# Reshaping an antibody against a SnoaL-like protein

The target is a SnoaL-like domain-containing protein from Pseudomonadota. Its binding site spans helices, neighboring loops and a little strand surface, mixing hydrophobic patches with histidines and charged residues.

Target sequence: MTRLSRTDLETHARHWIAAWNAHDVETVLAPFAEDAVFISPLAKQVAGNAQIVGKDALRQYWTDALARVPDLHFELSGTAVDEEAQSVTVFYVSRAGGRVRHACEHMRFREGVQFLGEAYYGSEE

Starting antibody Fv: VH: QVQLQESGPGLVKPSQTLSLTCSFSGFSYGLSPAWVGWIRQPSGKGLEWLAHIFSSDDKVYNPSLKSRLTISKDTSKNQVSLKITSVTAADTAVYFCARVEKINIKIDSWGQGTLVTVSS VL: DIQMTQSTSSLSASVGDRVTITCRASQSTNYVLNWYQQKPGKAVKLLIYWYDTLQSGVPSRFSGSGSGTDYTLTISSLQQEDFATYFCQQYSGRRFTFGQGTKLEIK

Structure prediction before any mutation:
């Protein structure tokens, strides 16, 4: 059984931020299972459903999002790792569309593959 | 522990097709959800990446070898195969298969390599 | 594609020395820059990933650093078992590119 170490999960947070800042959707998608689920309140607003199921749908969703906010830049502010549960939560500051907000993304892994991502949005600065 | 084992012909004549197989053994989940690639090393030279196959069946090839390479997988057998057509002496190398850990995009397991010599 | 250059092809050092191996990218690679060790007769081994993170099971005398286009692998106190060839590797555009390798010979 493939288990990710605490270091692997923490290092992934750095990769995730860097990939988003390069606007590199394929690298952001790389850890995901083909049938993975992404949950976001912004997906409800944009796509009519807070859940996006499957890597192909998620590719389209994120490609469209980057076209709308070409200035997107994230700054890593922290991580919370649960090695037993095989999860990492990435805390960051989002700069997109001229707005600055605190956010986090909760990521869950099984057998070294991401099956769940969930976005949370906090206060605007 | 994941182990990778390359299997190849040893000797191939020029203009023929070189066929390689990578078998995974001893391990939890085989090729799904694995990301697997091929890398070669001519004697006394560096490493040259050839191709990947992703868990989605998407394939990426080294552009300098385009049209001569075909990568495929058989998940029921835990195998990934590479074909190189129209070989020449320049294709003489040790061929490695490798597993990529996709959360951090690192090659965390390599096979021991198999030597292929292209000679008449 | 991004090209990786290891300008030193071979280098000699003594047990106990501090050794630095360099790798230069043709453009920024701040995403993925990894280091590998190749010894005769043994499988290639991952040492460092994400330019500065030590792989599990690798001795702490190995470290990585760098930014932008310039990256280094450091062995703080060279041991007999460290003679090998060292490769840097990057990932971008869904493709891997390796440096030419640096052979470390122990005097």
């Amino acid at each position: 059984m493939t288990r990710l170490s605490r270091t692997d999960l923490e290092t992934h947070a750095r990769h995730w931020i860097a990939a988003w800042n390069a606007h590199d959707v394929e690298t952001v998608l790389a850890p995901f299972a083909e049938d993975a689920v992404f949950i976001s309140p912004l997906a409800k607003q944009v796509a009519g459903n807070a859940q996006i199921v499957g890597k192909d749908a998620l590719r389209q969703y994120w490609t469209d999002a980057l076209a709308r906010v070409p200035d997107l830049h994230f700054e890593l502010s922290g991580t919370a790792v649960d090695e037993e549960a095989q999860s990492v939560t990435v805390f960051y500051v989002s700069r997109a569309g001229g707005r600055v907000r605190h956010a986090c993304e909760h990521m869950r892994f099984r057998e070294g593959v991401q099956f769940l991502g969930e976005a949370y949005y906090g206060s605007e600065e | 522990q994941v182990q990778l084992q390359e299997s190849g012909p040893g000797l191939v004549k020029p203009s023929q097709t070189l066929s390689l197989t990578c078998s995974f053994s001893g391990f939890s989940y085989g090729l799904s959800p694995a990301w697997v690639g091929w890398i070669r090393q001519p004697s006394g030279k560096g490493l040259e990446w050839l191709a990947h196959i992703f868990s989605s069946d998407d394939k990426v090839y080294n552009p300098s070898l385009k049209s001569r390479l075909t990568i495929s997988k058989d998940t029921s057998k835990n195998q990934v195969s590479l074909k190189i057509t129209s070989v020449t002496a320049a294709d003489t190398a040790v061929y490695f298969c490798a597993r990529v850990e996709k959360i951090n995009i690192k090659i965390d397991s390599w096979g021991q390599g198999t030597l292929v010599t292209v000679s008449s | 594609d991004i090209q990786m250059t290891q300008s030193t092809s071979s280098l000699s050092a003594s047990v106990g020395d501090r050794v630095t191996i360099t790798c230069r990218a043709s453009q920024s690679t701040n995403y993925v820059l990894n280091w590998y060790q190749q010894k005769p007769g043994k499988a290639v081994k991952l040492l460092i990933y994400w330019y500065d993170t030590l792989q599990s099971g690798v001795p702490s005398r190995f470290s990585g650093s760098g930014s932008g286009t310039d990256y280094t692998l450091t062995i703080s106190s060279l041991q007999q078992e460290d003679f090998a060839t060292y490769f840097c590797q990057q990932y971008s555009g869904r493709r891997f590119t390796f440096g030419q390798g640096t052979k470390l010979e122990i005097k």

Antibody residues carry H: for the heavy chain or L: for the light chain, and target residues have no prefix. Numbering is sequential along each chain. All structures and outcomes here are calculated, and only experiments could confirm them.

## H:leucine 31 to histidine and H:serine 32 to glutamate

Neither of these CDR-H1 residues holds a steady contact in the starting design, our initial running best. The mutant comes out far behind in the prediction. Both new side chains merely graze the target around Val113, while H:Tyr29 loses its packing on Glu111. Adding a glutamate near that acidic loop may be costly.

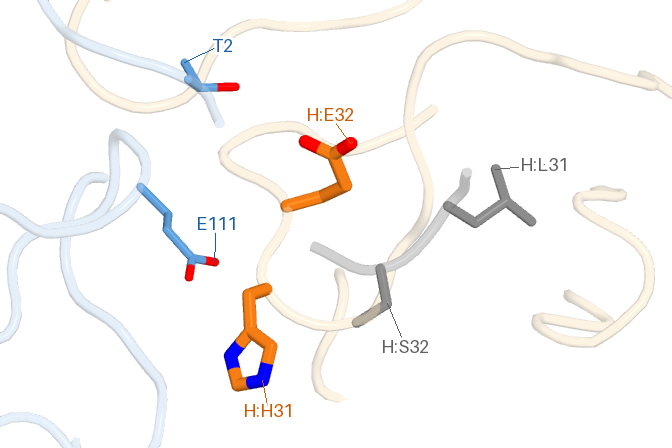
H:leucine 31 to histidine and H:serine 32 to glutamate near Thr2 and Glu111, with the old binder overlaid on the new pose (old side chains gray, new orange, target blue). These views use one predicted model apiece and draw its polar contacts as dashes; only those that persist from model to model count as bonds in the text.

## H:serine 55 to arginine and H:glutamate 101 to histidine

H:Ser55 in CDR-H2 brushes Glu34, and H:Glu101 in CDR-H3 sits near the similarly charged Asp8. The calculation strongly disfavors the mutant and finds no reliable pose. Both replacements look electrostatically sensible, so the contacts leave this unexplained.

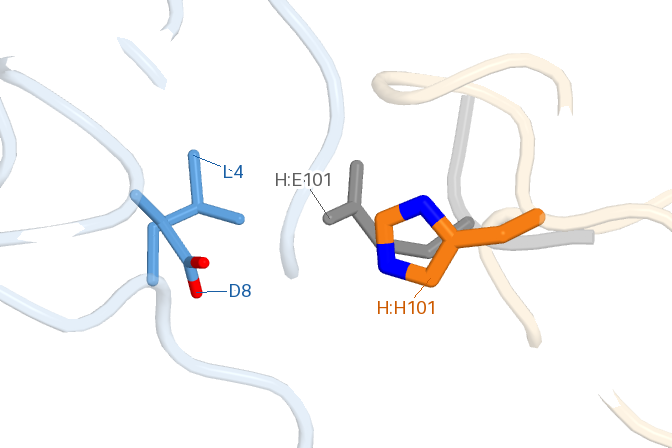
H:glutamate 101 to histidine beside Leu4 and Asp8.

## H:tyrosine 29 to glutamate and L:arginine 94 to alanine

H:Tyr29 rests against Glu111, and L:Arg94 in CDR-L3 against Glu26. This pair underperforms badly in silico. H:Glu29 finds no lasting partner, while L:Ala94 still touches Glu26. Making the antibody more negative near two glutamates is a plausible cause.

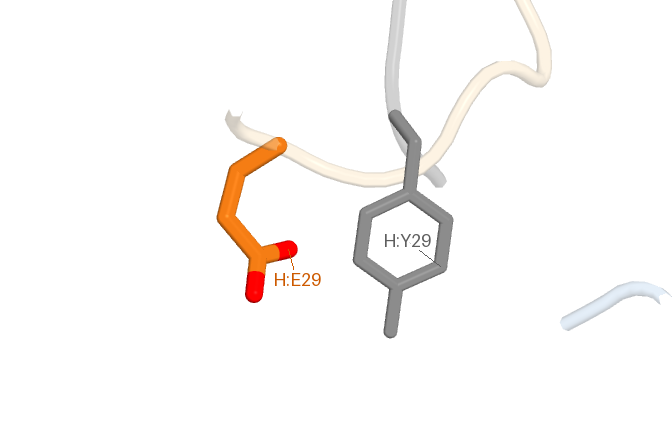
H:tyrosine 29 to glutamate, with the old binder overlaid on the new pose and no target residue close enough to draw.

## H:tyrosine 29 to leucine and H:lysine 102 to serine

H:Tyr29 contacts Glu111. H:Lys102 in CDR-H3 lies across Ala30, Pro31 and Val113 and hydrogen-bonds to the Phe32 backbone. The replacements are predicted to destabilize the complex greatly, and no dependable pose emerges. Serine may be too small and polar to cover that patch.

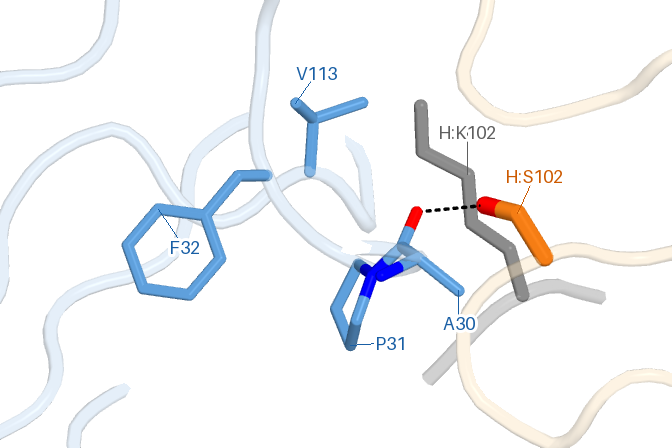
H:lysine 102 to serine among Ala30, Pro31, Phe32 and Val113.

## H:leucine 31 to histidine, H:serine 32 to glutamate and L:asparagine 30 to histidine

None of the original residues engages the target consistently. The prediction puts this mutant far behind. L:His30 in CDR-L1 reaches Ala22, but H:Tyr29 again leaves Glu111. The added contact apparently cannot offset the heavy-chain pair.

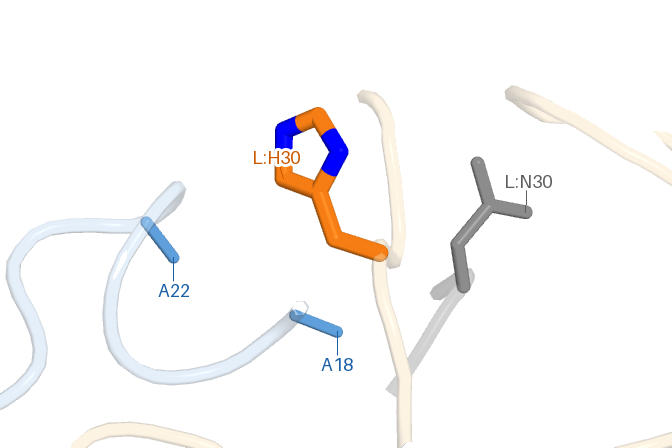
L:asparagine 30 to histidine near Ala18 and Ala22.

## H:isoleucine 103 to leucine and L:tyrosine 31 to lysine

H:Ile103 in CDR-H3 nestles against Leu4, His12 and Phe109, while L:Tyr31 covers Ala18, Ala19 and Ala22. The mutant underperforms in silico. Leucine keeps those neighbors and adds Asp8 and Pro31, but lysine abandons the alanines. Either the altered branching or the uncompensated loss of the ring could be responsible.

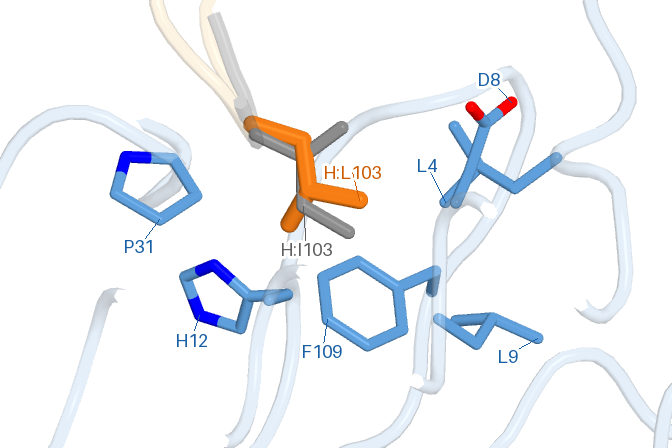
H:isoleucine 103 to leucine amid Leu4, Asp8, His12, Pro31 and Phe109.

## H:tyrosine 29 to leucine and H:lysine 102 to methionine

H:Tyr29 leans on Glu111, and H:Lys102 combines nonpolar packing with its bond to Phe32. These replacements are disfavored by the calculation. H:Leu29 has no steady partner, and methionine preserves the packing without the hydrogen bond. The pose also shifts, separating H:Ile103 from His12, which may contribute.

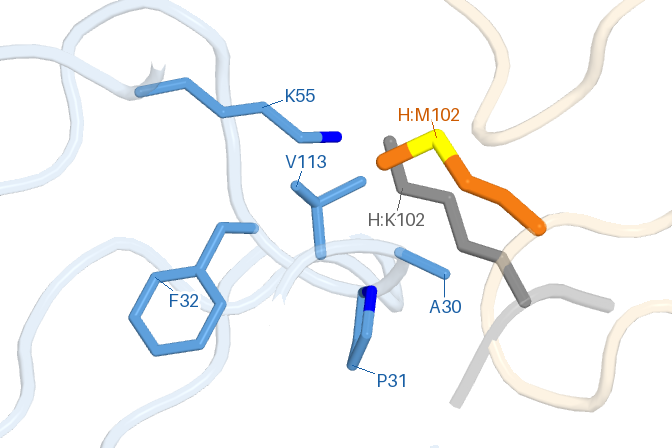
H:lysine 102 to methionine near Ala30, Pro31, Phe32, Lys55 and Val113.

## H:lysine 106 to tyrosine and L:tyrosine 49 to serine

H:Lys106 in CDR-H3 forms a salt bridge with Asp8. The framework residue L:Tyr49 hydrogen-bonds to the same aspartate and touches Thr11. The mutant falls far behind in the prediction, without a credible pose. Removing both of these partners of Asp8 together probably undermines the starting arrangement.

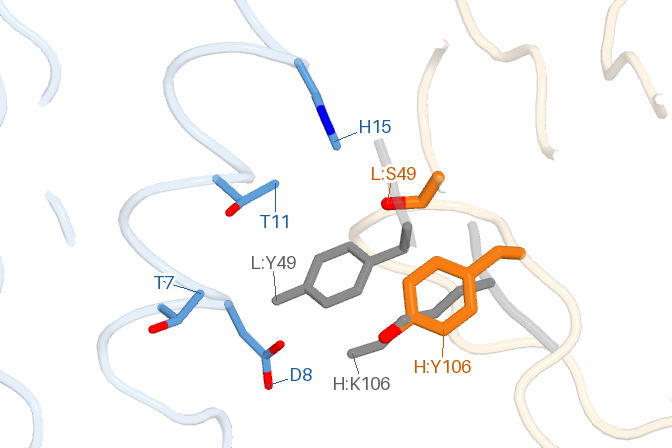
L:tyrosine 49 to serine and H:lysine 106 to tyrosine around Asp8, Thr11 and His15.

## H:serine 55 to phenylalanine and H:isoleucine 103 to leucine

H:Ser55 skims Glu34, and H:Ile103 sits among Leu4, His12 and Phe109. A large destabilization is predicted, and the antibody's placement is uncertain. A bulky ring may fit poorly beside the acidic loop, though leucine could share the blame.

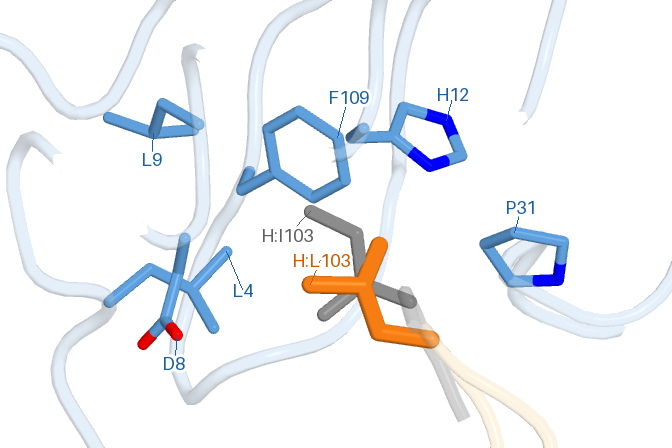
H:isoleucine 103 to leucine with Leu4, Leu9, His12 and Phe109.

## H:leucine 31 to histidine, L:threonine 53 to glutamate and L:arginine 94 to leucine

H:Leu31 has no regular partner, L:Thr53 in CDR-L2 hydrogen-bonds to Arg14, and L:Arg94 meets Glu26. The combination is heavily disfavored by the calculation. With no trustworthy pose to inspect, losing the positive charge beside Glu26 is only a possible reason.

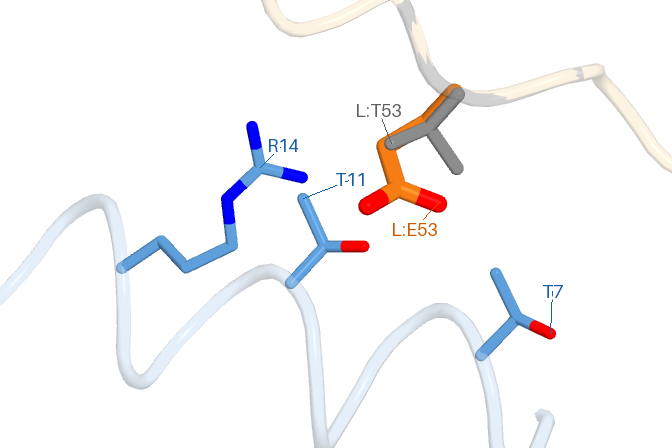
L:threonine 53 to glutamate near Thr7, Thr11 and Arg14, with the mutant overlaid on the earlier pose.

## H:leucine 31 to histidine, H:asparagine 104 to phenylalanine and L:tyrosine 31 to arginine

H:Asn104 in CDR-H3 hydrogen-bonds to the backbone of Asp8 and His12 and lies against Thr11 and His12. L:Tyr31 covers the alanine patch, and H:Leu31 lacks a steady contact. This mutant comes out ahead in the prediction and becomes the running best.

H:Phe104 spreads over Asp8, Thr11, His12 and His15, whereas H:His31 makes only glancing contacts and L:Arg31 no lasting ones. The pose shifts, bringing H:Ile105 onto Thr27 and H:Pro33 onto Gly112. H:Glu101 no longer sits close to Asp8, H:Tyr29 leaves Glu111, and H:Ile103 loses its backbone bond to His12. An aromatic face covering the helix is the likeliest benefit, although no mutant isolates it.

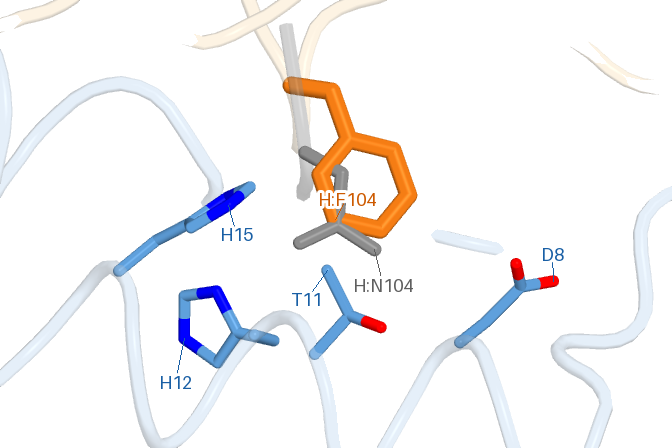
H:asparagine 104 to phenylalanine against Asp8, Thr11, His12 and His15.

## L:tyrosine 49 to asparagine and L:threonine 53 to glutamate

In the shifted pose, L:Tyr49 presses against His15, which L:Thr53 only just reaches. The pair outperforms the running best in silico and is carried forward.

L:Glu53 now rests on His15 and hydrogen-bonds to it, while the smaller L:Asn49 recedes. A carboxylate suits a histidine ring, which can donate a hydrogen bond, and asparagine may make room for it. The same glutamate appeared in a disfavored mutant earlier, so its value may depend on the pose and accompanying replacements.

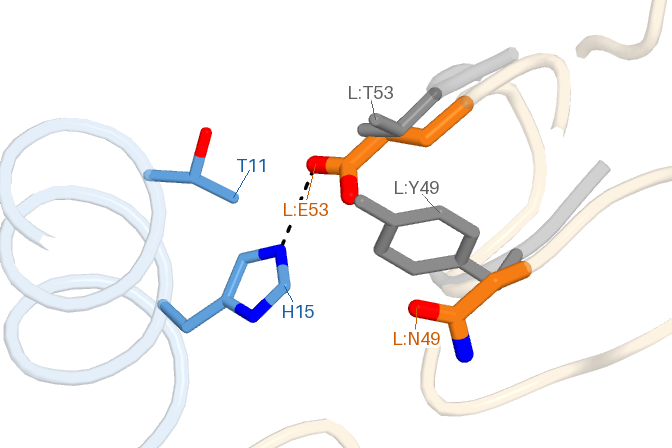
L:threonine 53 to glutamate and L:tyrosine 49 to asparagine beside Thr11 and His15.

## H:isoleucine 103 to leucine and L:glutamate 53 to valine

H:Ile103 contacts Leu4, His12, Pro31 and Phe109, and L:Glu53 bonds to His15. The calculation strongly disfavors these replacements. Leucine retains the same neighbors, but valine hardly reaches His15. The lost hydrogen bond is the visible suspect, though every mutant carrying H:Leu103 has also fallen behind.

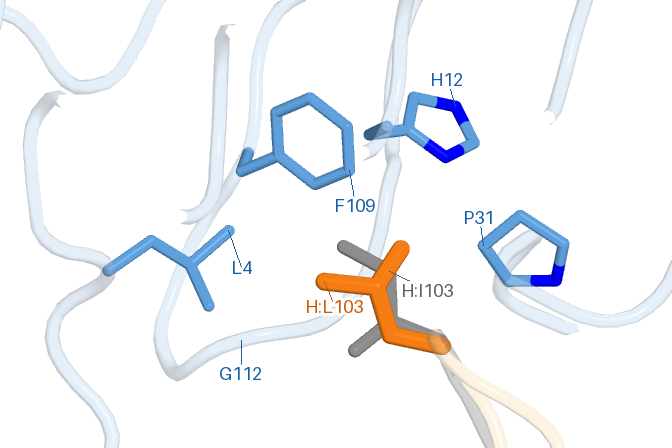
H:isoleucine 103 to leucine among Leu4, His12, Pro31 and Phe109.

## H:phenylalanine 104 to leucine and L:tryptophan 50 to leucine

H:Phe104 covers Asp8, Thr11 and His15, while L:Trp50 in CDR-L2 spans His15 and Thr27. The mutant underperforms by a wide margin in silico and yields no convincing pose. Leucine is also hydrophobic, which suggests that the breadth of one or both rings matters.

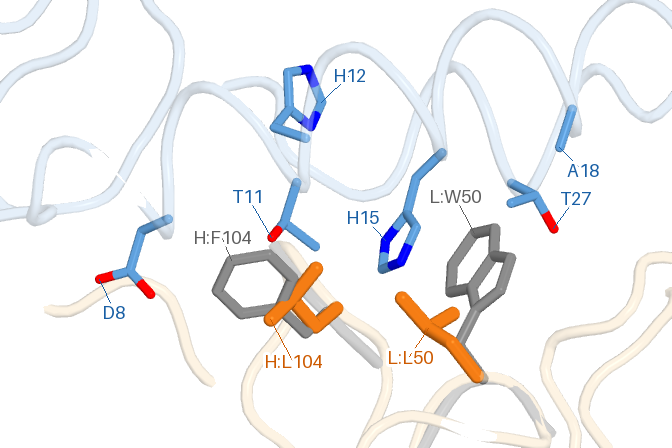
H:phenylalanine 104 to leucine and L:tryptophan 50 to leucine near Thr11, His15 and Thr27, with the mutant overlaid on the earlier pose.

## H:serine 55 to alanine and H:lysine 102 to valine

H:Ser55 grazes Glu34. H:Lys102 touches Ala30, Pro31 and Val113 and bonds to Phe32, but lies near the positive Lys55. The prediction is roughly a tie, so the running best stays. Alanine makes no steady contact, and valine keeps Ala30 and Pro31. Relief from charge repulsion may balance the lost contacts in this pose.

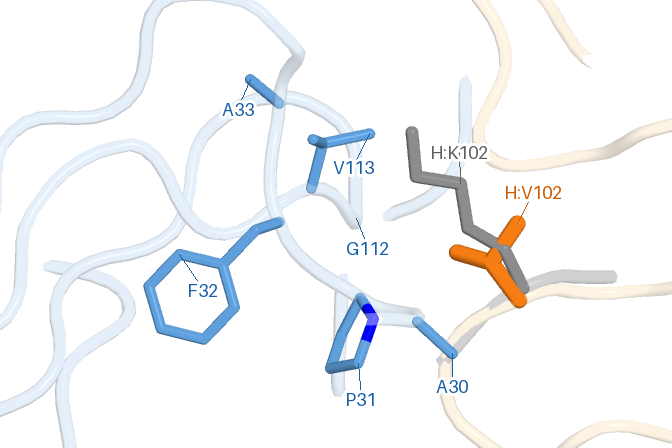
H:lysine 102 to valine near Ala30, Pro31, Phe32 and Val113.

## H:tyrosine 29 to leucine and H:proline 33 to alanine

H:Tyr29 now has no stable partner, while H:Pro33 sits against Thr2 and Gly112. The replacements are predicted to stabilize the complex, and both join the running best. H:Leu29 remains unengaged, and H:Ala33 lightly brushes Glu111, Gly112 and Val113. The contacts do not explain the gain, though removing proline might let CDR-H1 relax.

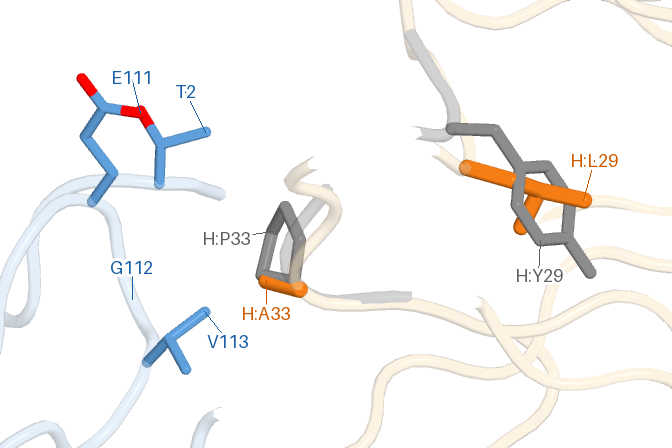
H:proline 33 to alanine and H:tyrosine 29 to leucine with Thr2, Glu111, Gly112 and Val113.

## L:glutamine 55 to glutamate and L:arginine 94 to leucine

L:Gln55 in CDR-L2 makes no persistent contact. L:Arg94 now forms a salt bridge with Glu26, despite lying near Arg59. The mutant lands far behind in the prediction, with no reliable pose. Losing the salt bridge is a likely cause, though the added negative charge may also count.

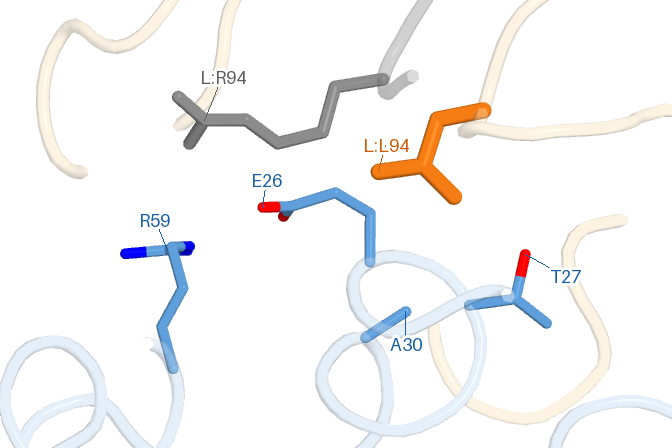
L:arginine 94 to leucine beside Glu26, Thr27, Ala30 and Arg59.

## What this target wants from a binder

The overall best design carries H:Leu29, H:His31, H:Ala33, H:Phe104, L:Arg31, L:Asn49 and L:Glu53. It comes out far ahead of the start in the prediction, with a confidently modelled interface.

Final sequence: VH: QVQLQESGPGLVKPSQTLSLTCSFSGFSLGHSAAWVGWIRQPSGKGLEWLAHIFSSDDKVYNPSLKSRLTISKDTSKNQVSLKITSVTAADTAVYFCARVEKIFIKIDSWGQGTLVTVSS VL: DIQMTQSTSSLSASVGDRVTITCRASQSTNRVLNWYQQKPGKAVKLLINWYDELQSGVPSRFSGSGSGTDYTLTISSLQQEDFATYFCQQYSGRRFTFGQGTKLEIK

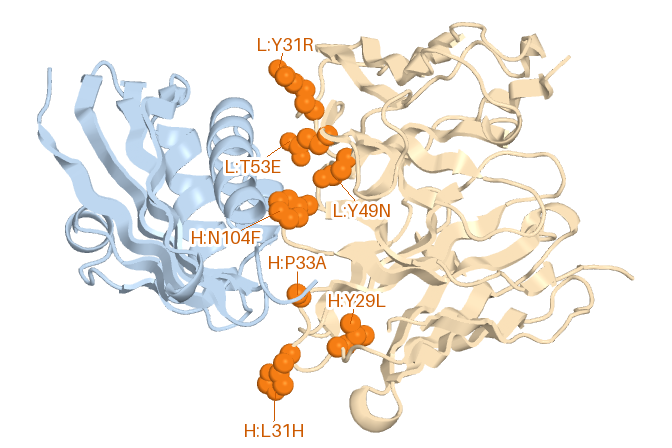
The whole final complex, with the target pale blue, the antibody pale orange and side chains that differ from the start as orange spheres.

The predictions favor a largely hydrophobic CDR-H3 at the center. H:Ile103 fits against Leu4, His12, Pro31 and Phe109, the aromatic H:Phe104 covers the helix from Asp8 to His15, and H:Ile105 meets Thr27 and Ala30. Position H:102 seems to need enough nonpolar surface for Ala30 and Pro31, which lysine or valine can supply.

Around that center, the calculations favor a broad ring at L:50 across His15 and Thr27, a hydrogen-bonding glutamate at L:53 for His15, and a positive arginine at L:94 for Glu26. L:Asn30 adds a hydrogen bond to Asp24.

They argue against leucine at H:103, serine at H:102, glutamate at H:32, bulky residues at H:55, removing L:Arg94, or shrinking both H:Phe104 and L:Trp50. Because the replacements all come in combinations, each of these preferences remains an inference.